The target is an IS110 family transposase from Lactobacillaceae, or possibly just one domain of it. Its sequence is: MNLYLGIDVGKNKLDFCALDSDQRCCFQGETTNDLNGAIKIKQTVLTETQTHHYEKITAGMEATSVYNFHPMTFLAEDSELQALGLSVITINPYTSHHFSQLFNDGKTDAIDAKQLADLLRVETTRNLQSNF

The binder is a helical miniprotein of 66 residues, which starts as: SRQERLYPLFKQIEDIVEEMMTEGFSEEKYARALDVLEELSKLPSSRISVRVLREFLEQLRSIAAQ

The site is largely helical. Target residues V66, Y67, F69, H70, T73 and F74 form a surface rich in rings, with L35 and the charged K11, D34 and E77 nearby. The binder meets it with helices 1 and 3.

Every structure here, and every verdict on whether binding rises, falls or holds, comes from computation rather than measurement. Each step makes one or more replacements in the best binder so far, the incumbent.

The first step combines L6R in helix 1, S45T in the loop before helix 3, and E55Q in helix 3. L6 and S45 only graze target E77, and E55 has no steady partner. Versus the starting design, the trio is predicted to bind better, and it becomes the incumbent. R6 now rests against E77, T45 still only brushes it, and Q55 stays unengaged, while binder R2 loses its hydrogen bond to the E77 backbone. A long, positive side chain beside a glutamate is a plausible benefit, but no single replacement can take the credit.

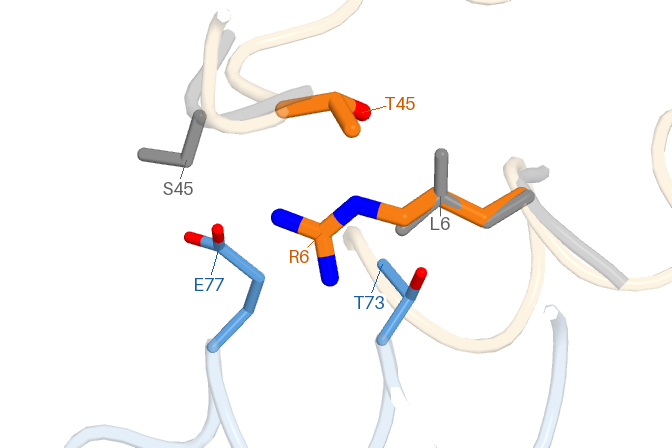
L6R and S45T near target T73 and E77, with old side chains in gray, new ones in orange and target residues in blue. Throughout, dashed lines are the polar contacts of just the one model drawn; only those that persist from model to model count as bonds in the text.

E18G removes a helix 1 glutamate that forms a salt bridge with target K11 and both touches and hydrogen bonds to target Y67. Under E18G, predicted affinity drops sharply. The variant cannot be placed on the target with confidence. Losing those polar links is a likely cause, and glycine may also loosen the helix.

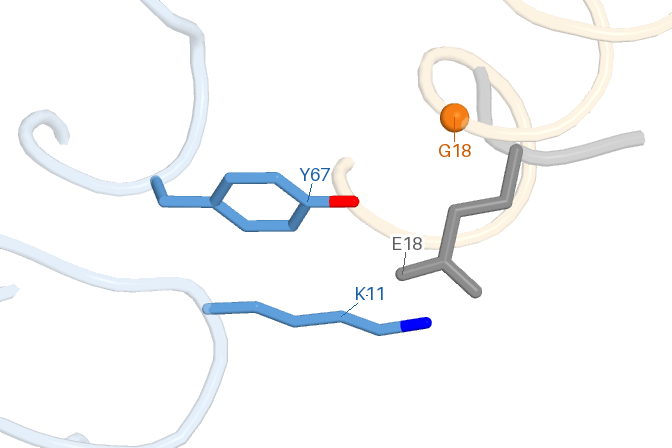
E18G beside target K11 and Y67.

P44V replaces a loop proline that just brushes target E77. In this variant, the modelled bond with the target is stronger than in the incumbent, so V44 is kept. The valine sits against E77, and neighboring T45 now hydrogen bonds to that glutamate through both backbone and side chain. Removing proline's rigid ring may let the loop settle around it.

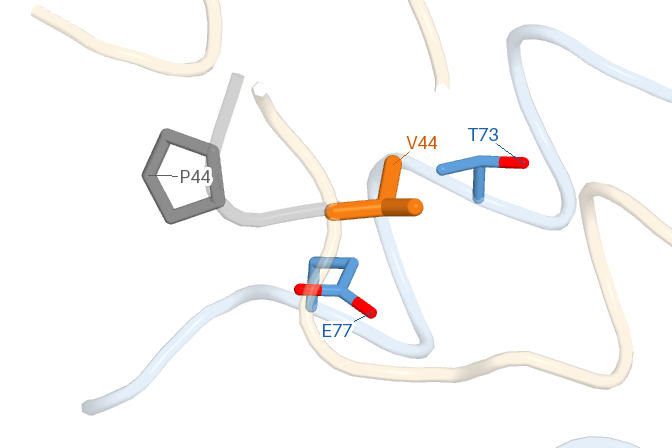
P44V beside target T73 and E77.

Q59Y changes a helix 3 residue with no lasting target contact. Versus the incumbent, it is predicted to bind about equally well, and Q59 stays. The tyrosine finds no partner either, presumably because this position lies outside the interface.

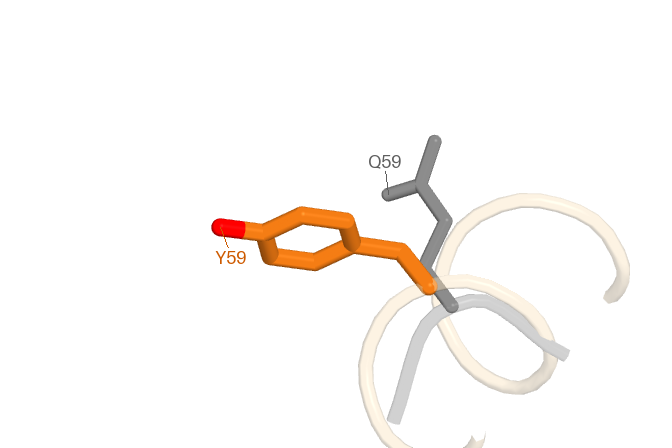
Q59Y, with no target residue close enough to draw.

E4P alters a glutamate early in helix 1 that leans on target L35. Computed affinity moves downward, and the replacement is dropped. Proline still touches L35, and V44 gains contact with target T73, but Q3 lets go of target F74 and R6 of target E77. Proline may distort the start of the helix and displace its neighbors.

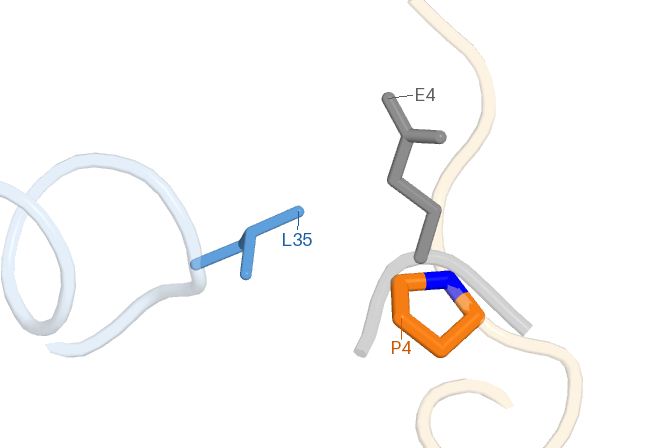
E4P beside target L35.

Y7D replaces a helix 1 tyrosine nestled against target D34, L35 and H70. In this variant, the predicted bond is far weaker than in the incumbent. The aspartate hydrogen bonds to H70 and S49 picks up target T73, but the ring's packing is gone, as is Q3's hydrogen bond to the target F74 backbone. A small acid probably leaves a gap, and D34 may repel it.

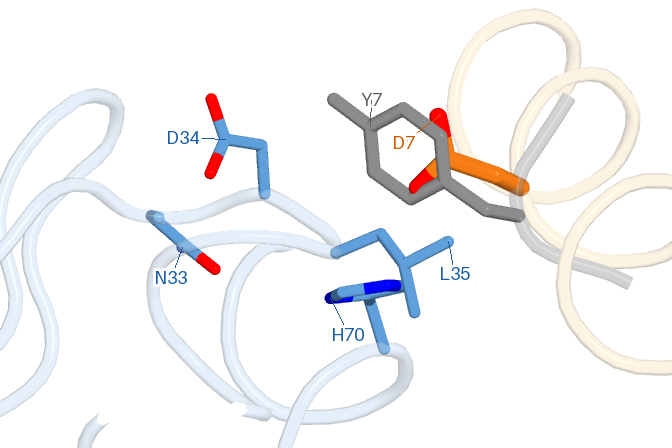
Y7D among target N33, D34, L35 and H70.

The next step rewrites the loop with V44H, T45Y and S46Y. All the old residues engage target E77: V44 by packing, T45 and S46 by hydrogen bonds. Versus the incumbent, the variant is expected to bind far worse. H44 and Y45 have no steady contacts, while Y46 lies against target E77 and Q82 and hydrogen bonds to the latter. R6 trades its packing on E77 for a salt bridge. The new contacts apparently cannot replace the loop's hydrogen bonds to E77.

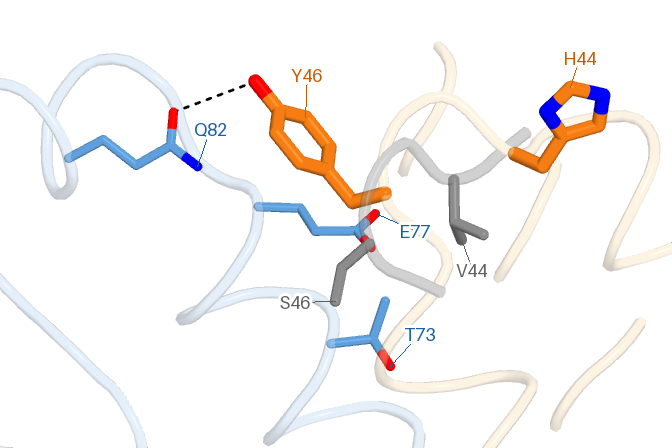
S46Y and V44H near target T73, E77 and Q82.

R6Y, F10E and V17K arrive together in helix 1, where R6 touches target E77, F10 covers target F69, H70 and T73, and V17 meets target V66. Under these replacements, modelled affinity falls steeply. No reliable bound arrangement emerges. Putting charges on a largely nonpolar face is a likely problem, though the individual effects cannot be separated.

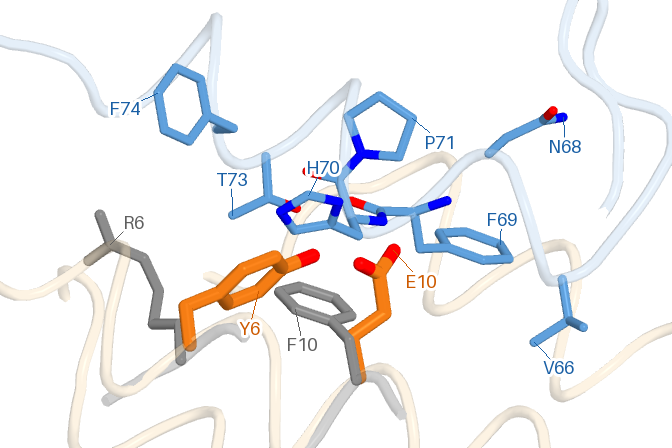
F10E and R6Y, with the variant laid onto the earlier design's pose, near target V66, F69, H70, T73 and F74.

Another step joins Q3P, Y7D and K42G. Q3 touches target F74 and hydrogen bonds to its backbone, Y7 sits against target D34, L35 and H70, and K42 in helix 2 has no steady partner. The predicted bond is much weaker than in the incumbent. P3 touches L35 and F74 without the hydrogen bond, D7 touches and hydrogen bonds to H70 alone, and G42 stays unengaged. Since Y7D is so costly by itself, it could account for the result.

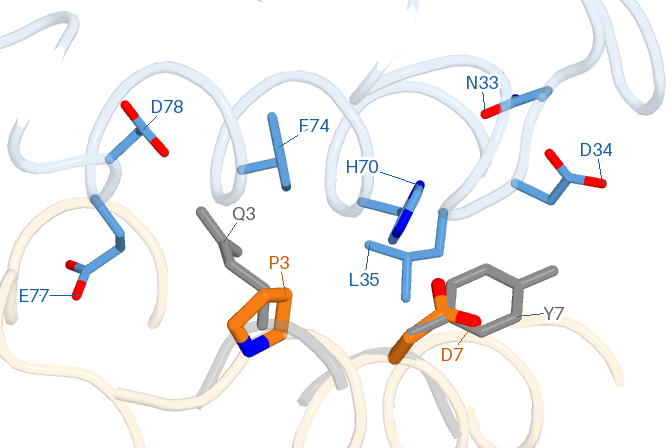
Y7D and Q3P near target D34, L35, H70 and F74.

I48Q changes a helix 3 isoleucine that makes no consistent contact with the target. Versus the incumbent, I48Q is predicted to bind better, and it is carried forward. The glutamine hydrogen bonds to the backbone of target N131 and lies against target F132. Its amide can make a bond that isoleucine cannot, which seems to extend the interface to the end of the target chain.

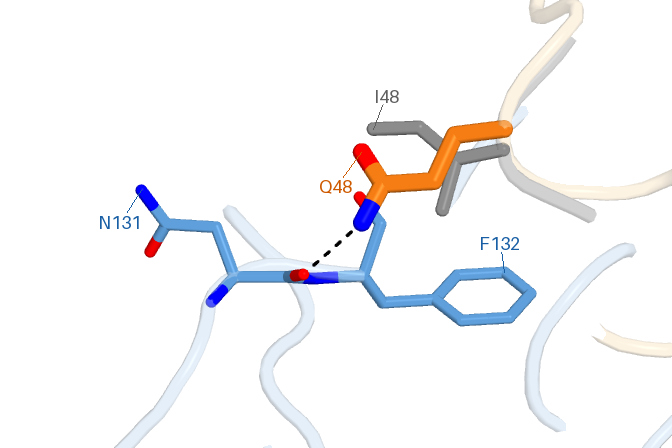
I48Q beside target N131 and F132.

Q3Y replaces the helix 1 glutamine that touches target F74 and hydrogen bonds to its backbone. Under Q3Y, computed affinity moves far downward. Tyrosine keeps the packing but loses the hydrogen bond. Elsewhere, E4, V44 and S49 lose their packing on target L35, E77 and F132 respectively, despite gains that include an R6 salt bridge to E77. The bulky ring may unsettle the wider fit.

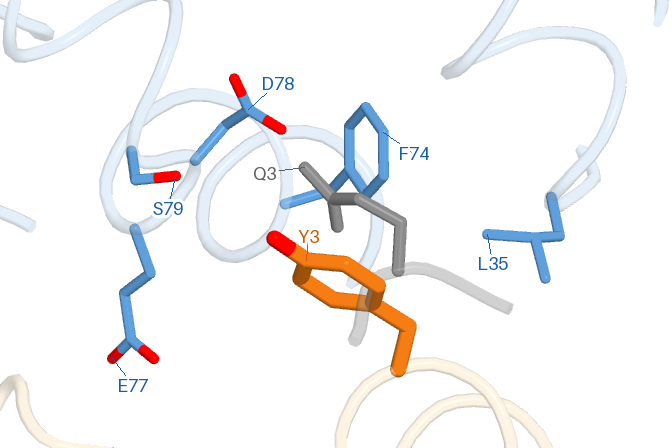
Q3Y near target L35, F74, E77 and D78.

F10V shrinks the helix 1 residue that covers target F69, H70 and T73. In this variant, the modelled bond is about as strong as in the incumbent, which keeps F10. Valine reaches the same residues as the binder shifts position. Among other changes, binder I13 meets F69 and Q3 hydrogen bonds to target D78, while E18 loses its salt bridge to target K11. A smaller hydrophobic group seems workable when the interface rearranges around it.

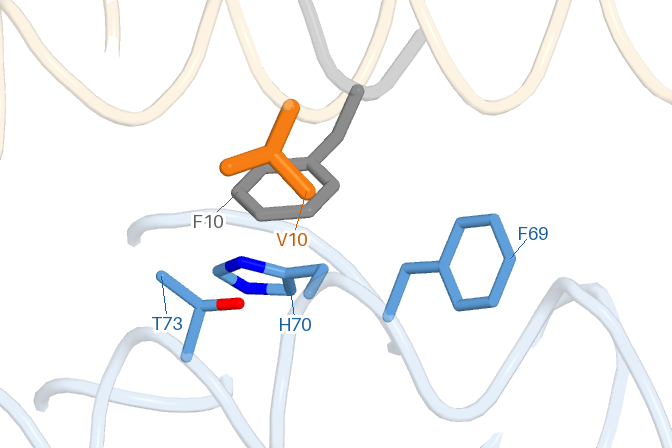
F10V against target F69, H70 and T73.

T45S trims a methyl group from the loop threonine whose backbone and side chain hydrogen bond to target E77. Versus the incumbent, it is expected to bind about equally well, and T45 stays. Serine makes the same bonds, suggesting that the hydroxyl matters more than the methyl.

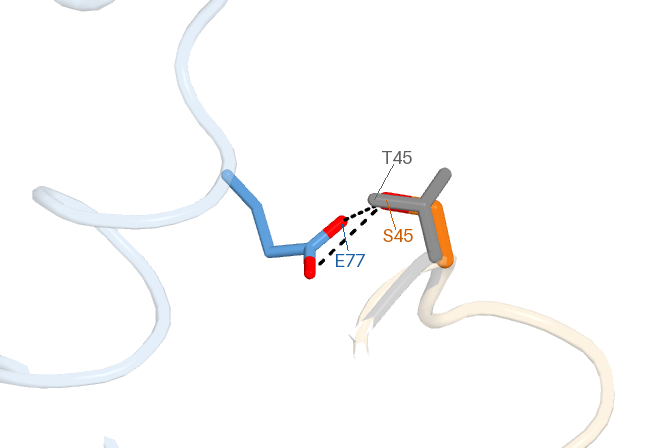
T45S beside target E77.

T45Y puts a ring in place of that same threonine, hydrogen bonded to target E77. Predicted affinity moves downward. Tyrosine retains the backbone bond and lies against E77, and R6 gains a salt bridge there, but the side-chain hydrogen bond disappears. Tyrosine probably holds its hydroxyl too far out to stand in for threonine or serine.

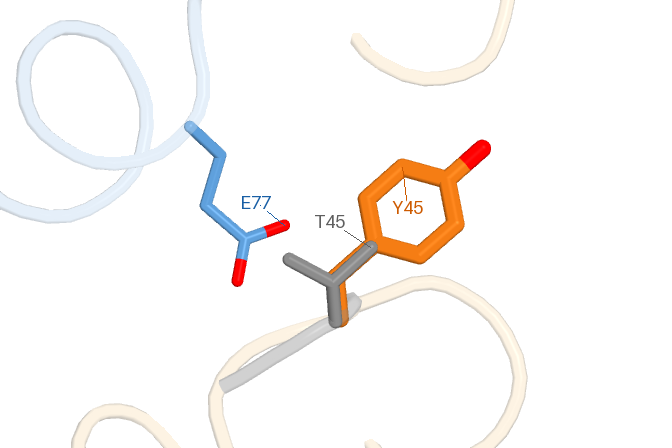
T45Y beside target E77.

Y7Q, S46T and S49Q come next. Y7 rests on target D34, L35 and H70, the S46 backbone hydrogen bonds to target E77, and S49 in helix 3 touches target F132. In this variant, the computed bond is far weaker than in the incumbent. Q7 keeps L35 and H70, hydrogen bonding to the latter, T46 adds a side-chain bond to E77, and Q49 moves to target M72, T73 and A76. Binder Q48 and V52 lose their packing on F132, and E4 leaves L35. The missing tyrosine ring and the retreat from F132 could both contribute.

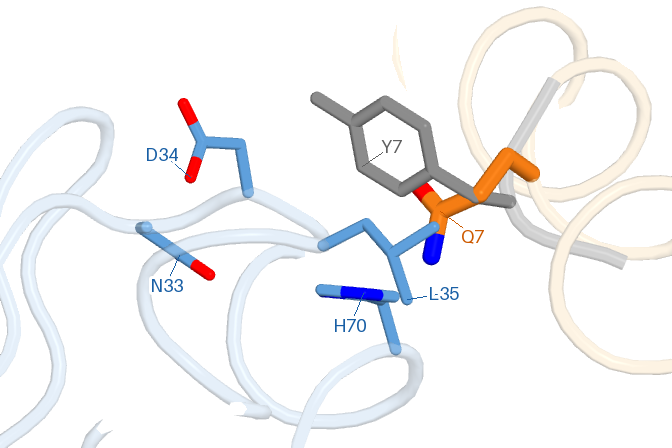
Y7Q among target N33, D34, L35 and H70.

V17R, S49M and L53I change residues in helices 1 and 3 that touch target V66, F132 and F69 respectively. Versus the incumbent, the combination is predicted to bind far worse. Its placement is too uncertain for contacts to explain why. As with the earlier variant containing V17K, a charge beside V66 is a suspect, but neither step isolates it.

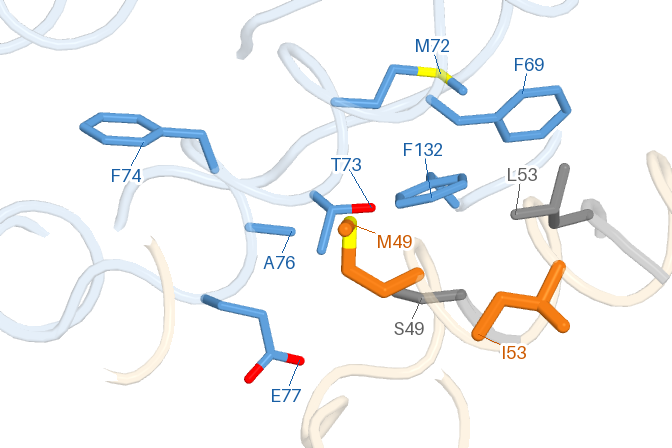
S49M and L53I near target F69, M72, T73 and F132.

F10G removes the helix 1 side chain lying across target F69, H70 and T73. Under F10G, modelled affinity plunges. Glycine scarcely reaches F69, and binder V52 loses its contact with that ring too. Set beside the tolerated valine, this suggests that position 10 needs some nonpolar bulk, though glycine's flexibility may add to the cost.

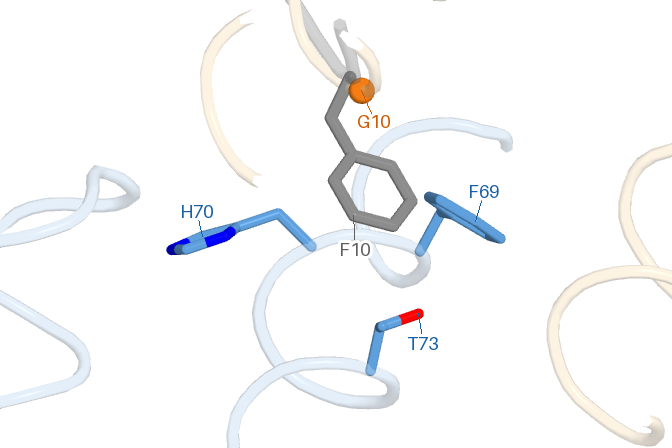
F10G against target F69, H70 and T73.

E14Q neutralizes a helix 1 glutamate resting on target V66 and Y67. The predicted bond is about as strong as in the incumbent, so E14 remains. Glutamine keeps both partners, while at target E77, R6 gains a salt bridge and V44 loses contact. The charge at position 14 appears to matter little.

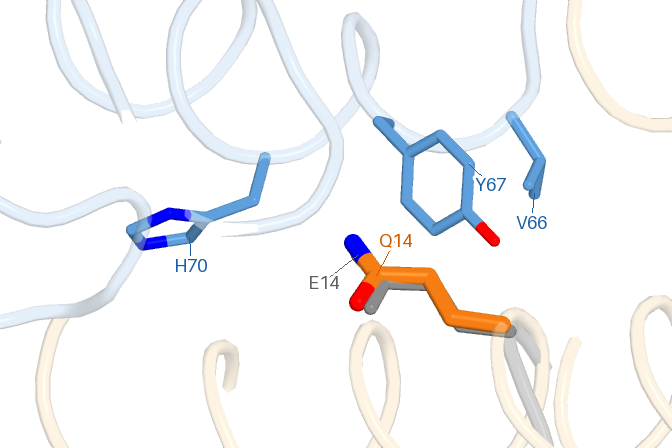
E14Q near target V66, Y67 and H70.

E14Y swaps the same glutamate, against target V66 and Y67, for an aromatic residue. Versus the incumbent, it is computed to bind about equally well, and it is not adopted. Tyrosine preserves the packing and adds hydrogen bonds to the target backbone at Y67 and H70. The contacts do not explain why those bonds bring no gain.

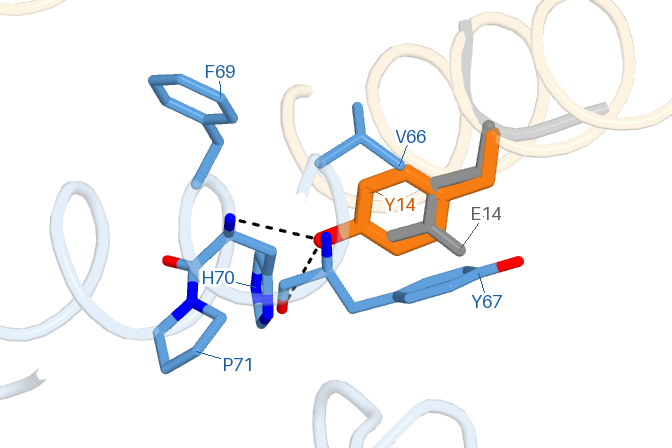
E14Y near target V66, Y67, F69, H70 and P71.

The best design overall carries L6R, P44V, S45T, I48Q and E55Q. It is predicted to bind far better than the start, with a confidently modelled interface. Its sequence is: SRQERRYPLFKQIEDIVEEMMTEGFSEEKYARALDVLEELSKLVTSRQSVRVLRQFLEQLRSIAAQ

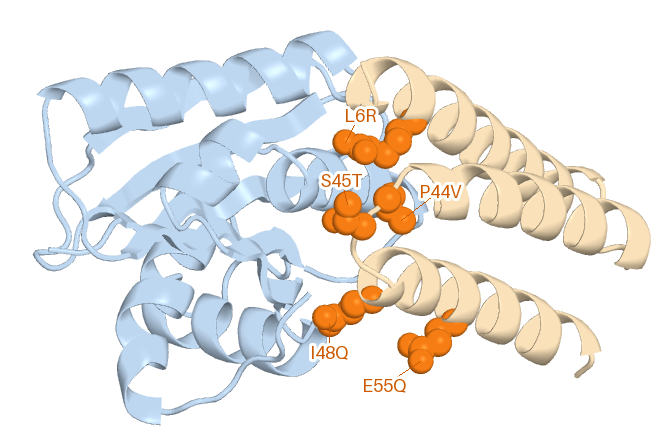
The whole final complex, with the target in pale blue, the binder in pale orange and side chains that differ from the start as orange spheres.

For this target, the predictions favor a nonpolar center with well-placed polar contacts around it. On helix 1, that means tyrosine at 7 against target D34, L35 and H70, and a hydrophobic residue at 10, either phenylalanine or valine, over target F69, H70 and T73. Glutamine at 3 holds the target F74 backbone, and glutamate at 18 pairs with target K11 and Y67. Binder V17, V52, L53 and F56 complete the cover over target V66 and F69, although none is tested alone. Positions 14 and 59 tolerate the replacements tried.

At the edges, the predictions favor surrounding target E77 with valine at 44, a small hydroxyl side chain at 45, the backbone of 46 and perhaps arginine at 6, while glutamine at 48 reaches target N131 and F132. They disfavor glycine at 10 or 18, proline at 4, aspartate at 7 and tyrosine at 3 or 45. On the less direct evidence of combined replacements, charged residues at 10 and 17 are also best avoided.